The binder covers a largely hydrophobic surface of a Brachyspira glycosyltransferase, where an exposed strand edge lies between helices. The target sequence may represent just one domain of the enzyme.

Target: MNKVMNICLISDNKFVEYIATLIVSILKNSSENDNFCFHIIEDGIIEENKNKLLMLKEIKDFEIKFYKPNYDNVEKYKKMAGNIQKKW

Starting minibinder, 84 residues: MPLRVRRYRLRDSNGEPFSVYSVQVGNNIVLGPAPPDASDSEVALRLALIILNMIEAGVIDIDPDDVDVDELEEEVEEEVEEEN

Predicted starting complex, target first:
């Protein structure tokens, strides 16, 4: 039975290298039954770098979707970030 | 709904260290890659941005007001680069 795991990330064009490294690690350490859908909130990733991420399907196939970031809910972001940080 | 934040210490293809913070939200995994010197507040903001944007997109189905984070656990360092 194949399950799709949703992996949610945020990246700008400068962080594509980190995202690519992470995706490679996930694909290489996955089992045969693991399938992935990567949801990338992208802030200015150029088409060349998006194509580089798509080339990683040569390691193992996956789905990838790109989303525009929404910063309009600043107060919710601050509240959730504060809740996350309290445990550190 | 308790969320657990885990830190993984990894190396990129050039051998440079970076960290990934991981939070599981239901059947979804949120990953926040960061430089090794990223502040806790910077990491928390990245994770919050991902979670809230994914809720709006319909990928994550939770109430953002129910987010409660457990203690951060340091994980054993994982190598991304393989030597084989």
């Amino acid at each position: 039975m194949n399950k799709v795991m949703n992996i949610c990330l945020i990246s700008d064009n400068k962080f594509v290298e980190y995202i690519a490294t992470l995706i490679v690690s996930i694909l290489k350490n996955s089992s045969e039954n693991d399938n992935f859908c990567f949801h990338i909130i992208e802030d200015g990733i150029i088409e060349e770098n998006k194509n580089k991420l798509l080339m990683l399907k040569e390691i193992k196939d996956f789905e990838i979707k790109f989303y525009k970031p929404n910063y309009d809910n600043v107060e919710k972001y601050k509240k959730m970030a504060g809740n996350i940080q309290k445990k550190w | 709904m308790p969320l657990r934040v885990r830190r993984y210490r990894l190396r990129d293809s050039n051998g440079e260290p970076f960290s990934v913070y991981s939070v599981q939200v239901g059947n979804n995994i949120v990953l926040g890659p960061a430089p090794p010197d990223a502040s806790d507040s910077e990491v928390a903001l990245r994770l919050a941005l991902i979670i809230l944007n994914m809720i709006e997109a319909g990928v994550i189905d939770i109430d953002p007001d129910d987010v409660d984070v457990d203690e951060l656990e340091e994980e054993v360092e994982e190598e991304v680069e393989e030597e084989n």

The binder's third strand pairs with the target backbone at N6 and C8, while its helix lies across target I10, I41, Y67 and M80. All structures and outcomes here are computed, with designs judged at their predicted interfaces rather than measured. Each mutant swaps binder residues in the current lead, initially the starting design.

## Mutant 1

Binder loop residues E73 and E83 have no lasting target contact. What follows from E73I with E83L?

Prediction: The mutant ranks far better and becomes the current lead. The pose shifts, I73 meets target M80, and binder L45 reaches target I84, while L83 stays unengaged. Covering methionine with a nonpolar side chain plausibly helps, though this pair cannot separate the swaps.

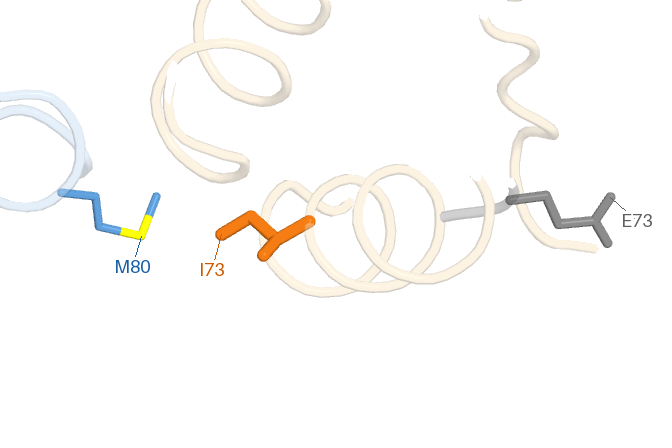
E73I near target M80, with the old binder overlaid on the new pose, the old side chain gray, the new orange and the target blue. These views use one predicted model apiece and draw its polar contacts as dashes; a bond that most other predictions lack is treated as absent in the text.

## Mutant 2

Binder L31, on the third strand, touches target I7, L9 and L22 and shares a backbone hydrogen bond with C8. How does L31I fare?

Prediction: It ranks worse and is dropped. Isoleucine keeps the same partners, so contacts do not explain the result. Its branch beside the backbone, at the beta carbon, may fit awkwardly.

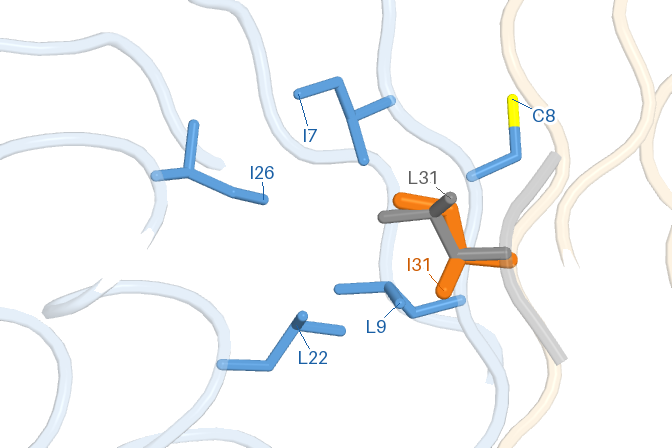
L31I among target I7, C8, L9, L22 and I26.

## Mutant 3

What if L31A shortens that leucine while E42D alters a helix residue that grazes target A81?

Prediction: The ranking is about the same, and the current lead stays. A31 retains only the backbone bond, D42 brushes target W88, and binder L10 reaches target T21 and L22. Leucine's bulk seems either dispensable or compensated for elsewhere.

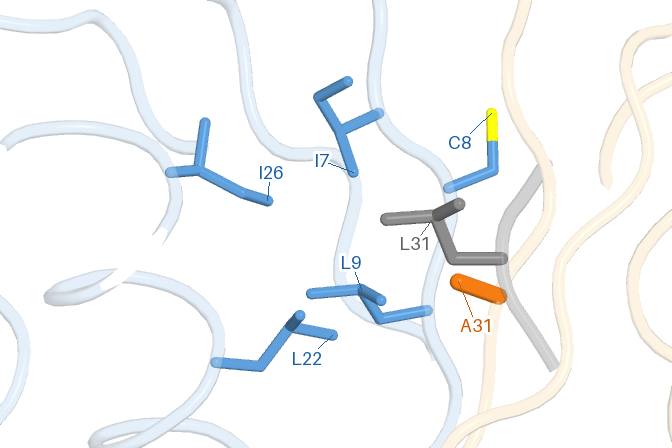
L31A with target I7, C8, L9, L22 and I26.

## Mutant 4

Binder G32, also on the third strand, has no regular target partner. What does G32L do?

Prediction: This swap ranks better and is kept. L32 rests against target W88, as binder A34 and A38 now do, and binder R46 hydrogen-bonds to the backbone of target I84. Leucine probably supplies nonpolar surface for the broad tryptophan ring.

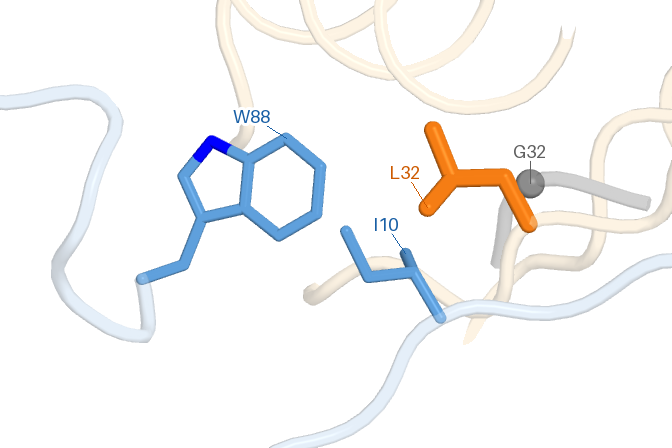
G32L beside target I10 and W88.

## Mutant 5

Binder L31 now touches target I7 and L22, still pairing with C8. How does L31I fare in this setting?

Prediction: It again ranks worse, so leucine stays. I31 adds target L9, but binder R46 loses its bonds to the target backbone at I84 and K86, and binder I73 leaves target M80. Beta branching may disturb how the wider interface sits.

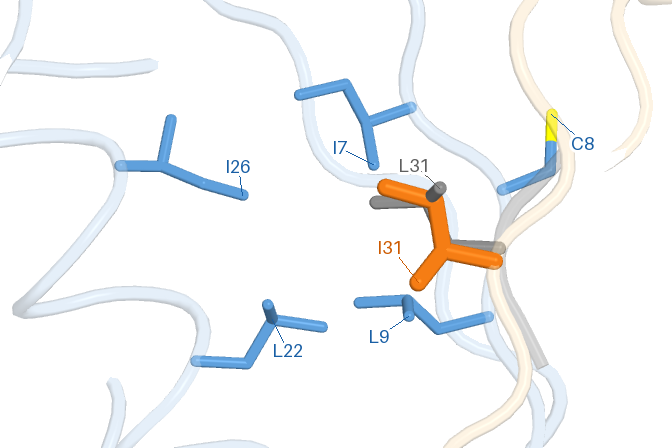
L31I amid target I7, C8, L9, L22 and I26.

## Mutant 6

Binder I73 lies against target M80. What happens when I73E restores the original glutamate?

Prediction: The reversal ranks worse and is discarded. E73 finds no stable partner, the pose moves, and binder L32 and A34 leave target W88. This isolates a benefit of isoleucine, likely because it suits methionine better than a charge does.

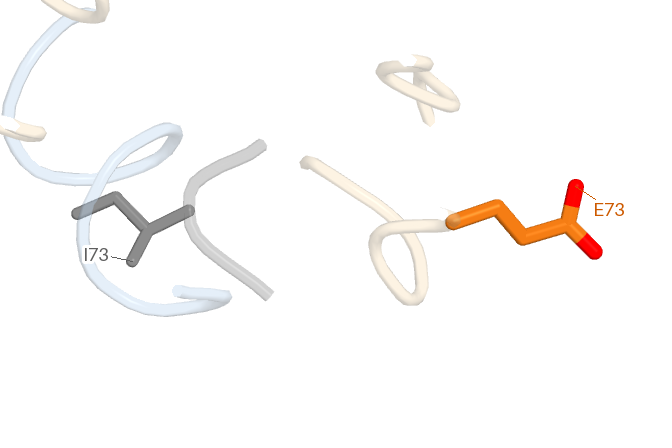
I73E, with the old binder overlaid on the new pose and no target residue near enough to draw.

## Mutant 7

Binder helix residue R46 touches target W88 and bonds to the backbone of I84 and K86. What comes of R46G together with L31T, beside target I7 and L22?

Prediction: The pair ranks worse, and neither is kept. G46 loses arginine's contacts, while T31 trades target I7 for L9. Either the lost hydrogen bonds or a polar, beta-branched residue in a nonpolar patch could be responsible.

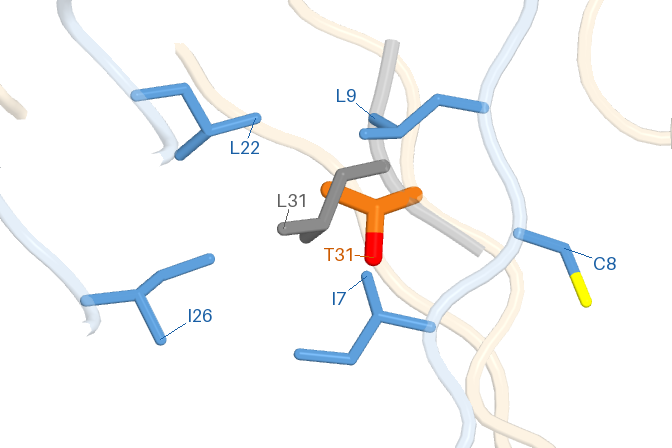
L31T facing target I7, C8, L9, L22 and I26.

## Mutant 8

Binder strand residue V30 skims target C8, and helix residue A57 meets target Y67. How do V30F and A57Y compare?

Prediction: They rank about level with the current lead, which stands. F30 contacts target C8, and Y57 keeps Y67 while bonding to the target backbone at K68. Losses elsewhere, including binder L31 against target L22, may offset these gains.

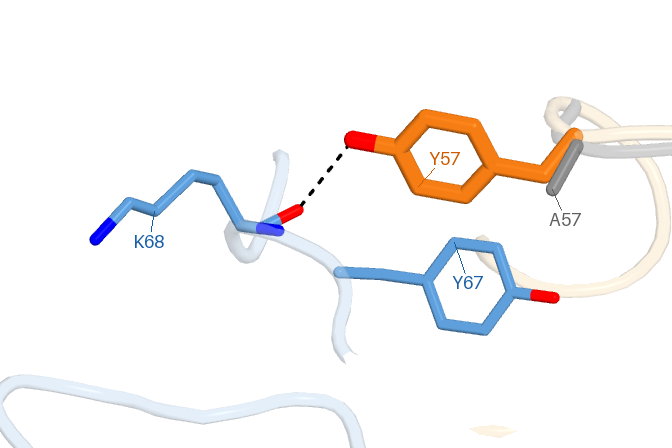
A57Y beside target Y67 and K68.

## Mutant 9

Binder L31 touches target I7 and L22, and binder loop residue A38 touches target W88. What is the effect of L31V with A38V?

Prediction: A worse ranking leaves the current lead in place. V38 keeps target W88, V31 exchanges target I7 for L9, and the distant losses of mutant 5 recur. Beta branching is again a suspect, although A38V may contribute.

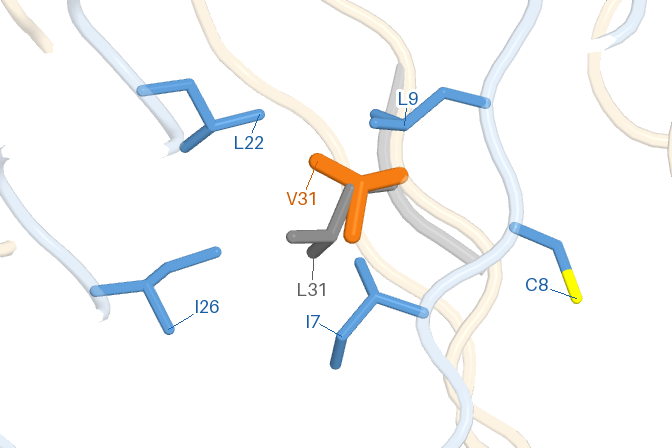
L31V among target I7, C8, L9, L22 and I26.

## Mutant 10

Binder A38 contacts target W88, while helix residues L52 and A57 meet target N73 and Y67 respectively. What do A38E, L52E and A57G do together?

Prediction: The mutant ranks far worse and is set aside. The pose shifts, E38 and G57 lack partners, and binder L32, A34 and P35 leave target W88, although E52 hydrogen-bonds to target N73 and Y77. Added charge near nonpolar surfaces and a helix-loosening glycine are both plausible causes.

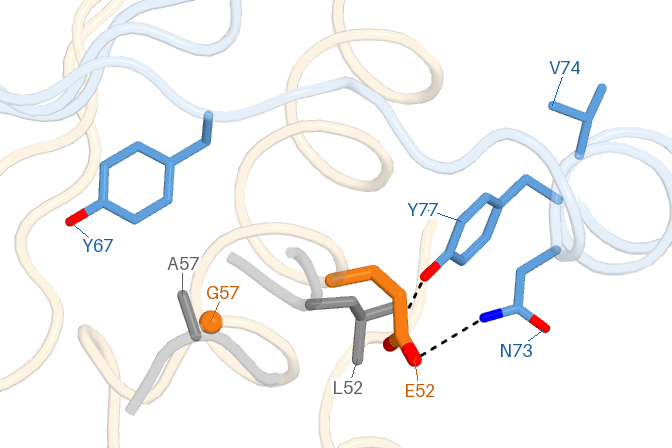
L52E and A57G with target Y67, N73, V74 and Y77.

## Mutant 11

Binder strand residue P33 touches target F15 and I19, while binder E42 grazes target A81 and W88. Where does P33A with E42D rank?

Prediction: About the same, so neither is adopted. A33 keeps only target F15, and D42 remains peripheral. Proline's contact with target I19 appears to matter little.

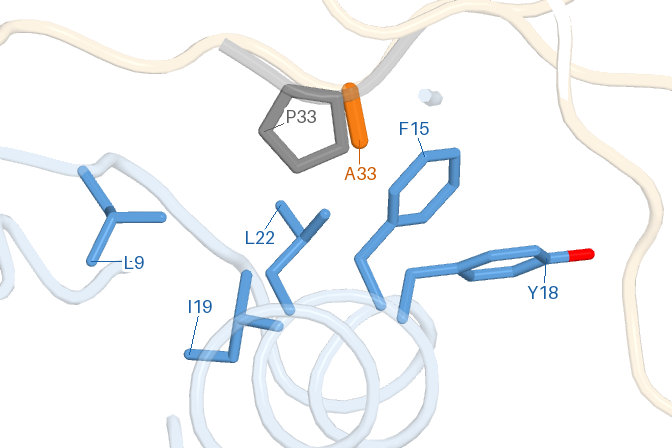
P33A near target L9, F15, Y18, I19 and L22.

## Mutant 12

Binder loop residue P35 leans on target W88. What does P35L change?

Prediction: The ranking hardly moves, and proline stays. L35 turns to target F15 and Y18, while binder A34 and A38 release target W88. One aromatic patch seems to be traded for another.

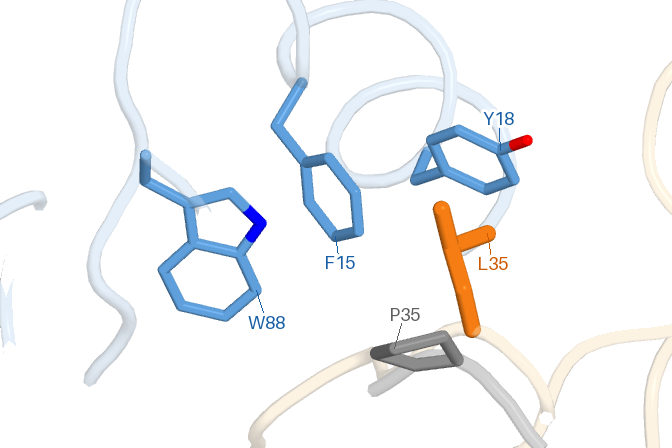
P35L with target F15, Y18 and W88.

## Mutant 13

On the binder's first strand, L10 lacks a lasting partner and D12 hydrogen-bonds to target Y18. What happens when L10M and D12S join P33A, beside target F15 and I19?

Prediction: The trio ranks better and becomes the current lead. M10 reaches target T21 and L22, S12 touches target Y18, and A33 keeps target F15. Binder S12 and N14 both hydrogen-bond to target E17. Methionine's reach and the removal of an acid near that glutamate could each help, but neither is tested alone.

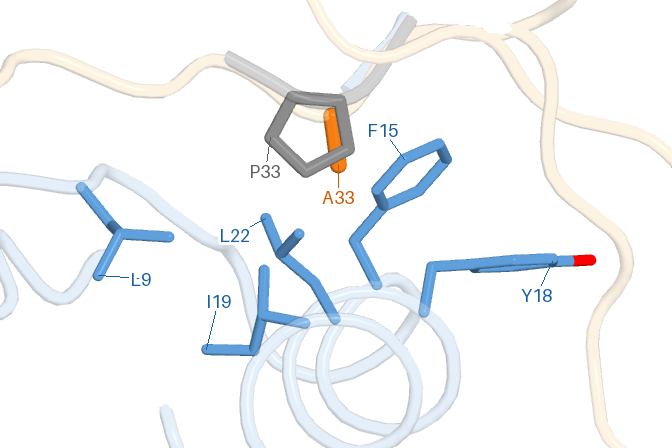
P33A beside target L9, F15, Y18, I19 and L22.

## Mutant 14

Binder loop residue N14 bonds to target E17, while S22, on the binder's second strand, has no regular contact. How does N14S with S22V fare?

Prediction: It ranks about even and is not retained. S14 bonds to target E17 through side chain and backbone, and V22 remains unengaged. Serine apparently takes over asparagine's role.

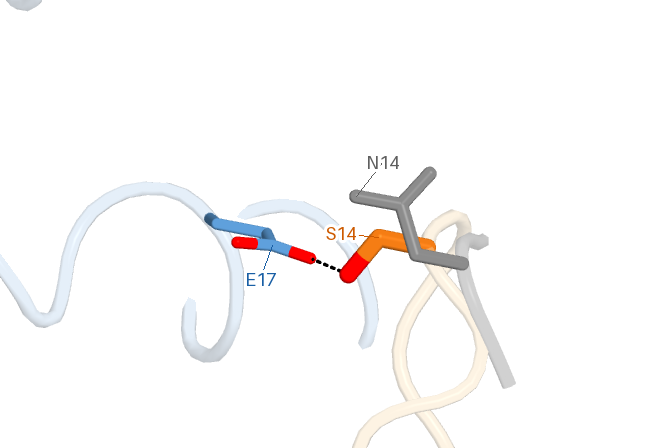
N14S next to target E17.

## Mutant 15

Suppose N14S, at the same target E17 contact, comes instead with V23T, at a second-strand position lacking a target partner. What results?

Prediction: This pair ranks better and carries forward. S14 bonds to target E17, and T23 makes no lasting contact. Binder E16, I29 and E42 gain target Y18, I7 and W88 respectively. Comparison with mutant 14 suggests an indirect role for V23T, but the contacts do not reveal how.

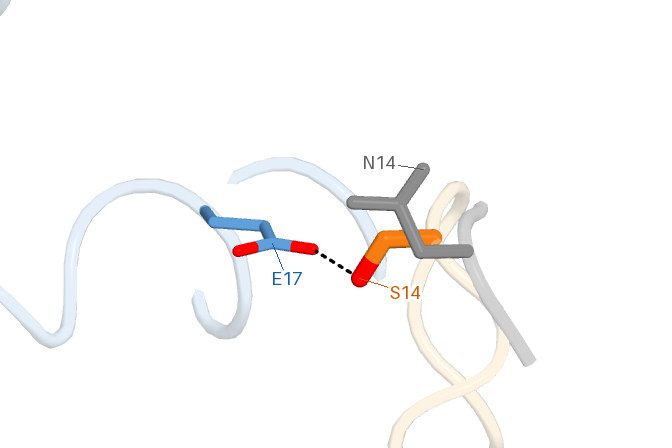
N14S alongside target E17.

## Mutant 16

Binder N28, on the third strand, only brushes target N6 and C8. What does N28A do?

Prediction: The ranking is essentially unchanged, and the current lead stays. Alanine brushes the same residues, suggesting that asparagine's amide adds little here.

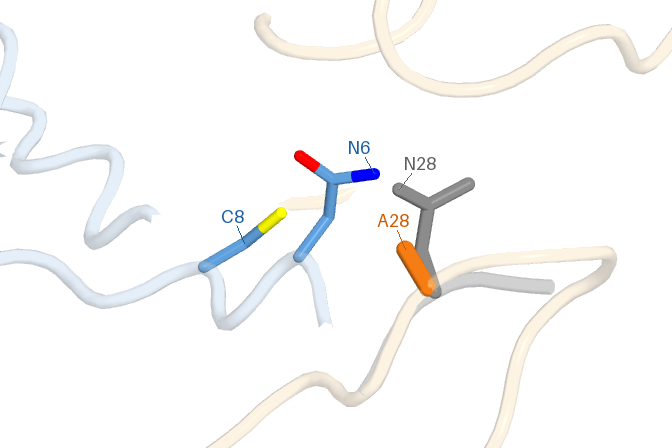
N28A near target N6 and C8.

## What the target wants

The best design is mutant 15, which ranks far better than the start and has a confidently predicted interface. It carries L10M, D12S, N14S, V23T, G32L, P33A, E73I and E83L.

Final sequence: MPLRVRRYRMRSSSGEPFSVYSTQVGNNIVLLAAPPDASDSEVALRLALIILNMIEAGVIDIDPDDVDVDELIEEVEEEVEELN

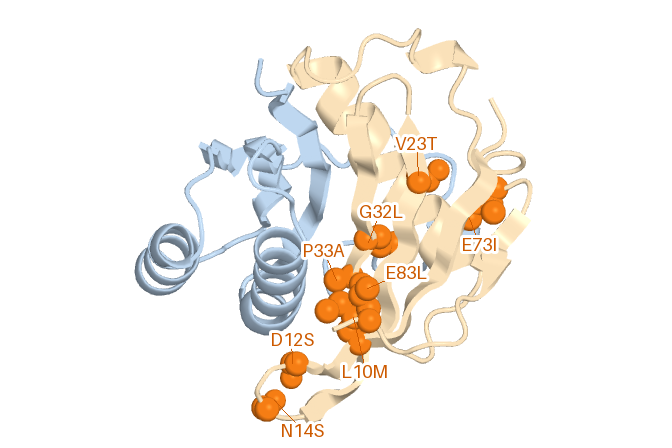
The final complex, with the target pale blue, the binder pale orange and side chains changed from the start as orange spheres.

The predictions favor a binder whose I29 and L31 pair with the target's strand, and whose nonpolar L49, I50 and M54 cover target I10, I41 and Y67. Around target W88 they favor leucine at binder position 32, with R46 bonding to the nearby target backbone. Isoleucine is preferred to glutamate at binder position 73, although its contact with target M80 does not persist in the final model. With less certainty, they favor methionine at binder position 10 and small, uncharged hydrogen-bonding residues at 12 and 14, facing target E17.

They disfavor beta-branched residues at binder position 31. Combinations that put acids at binder positions 38 and 52, or glycine at helix contacts 46 or 57, also rank worse, though those swaps are never tested singly.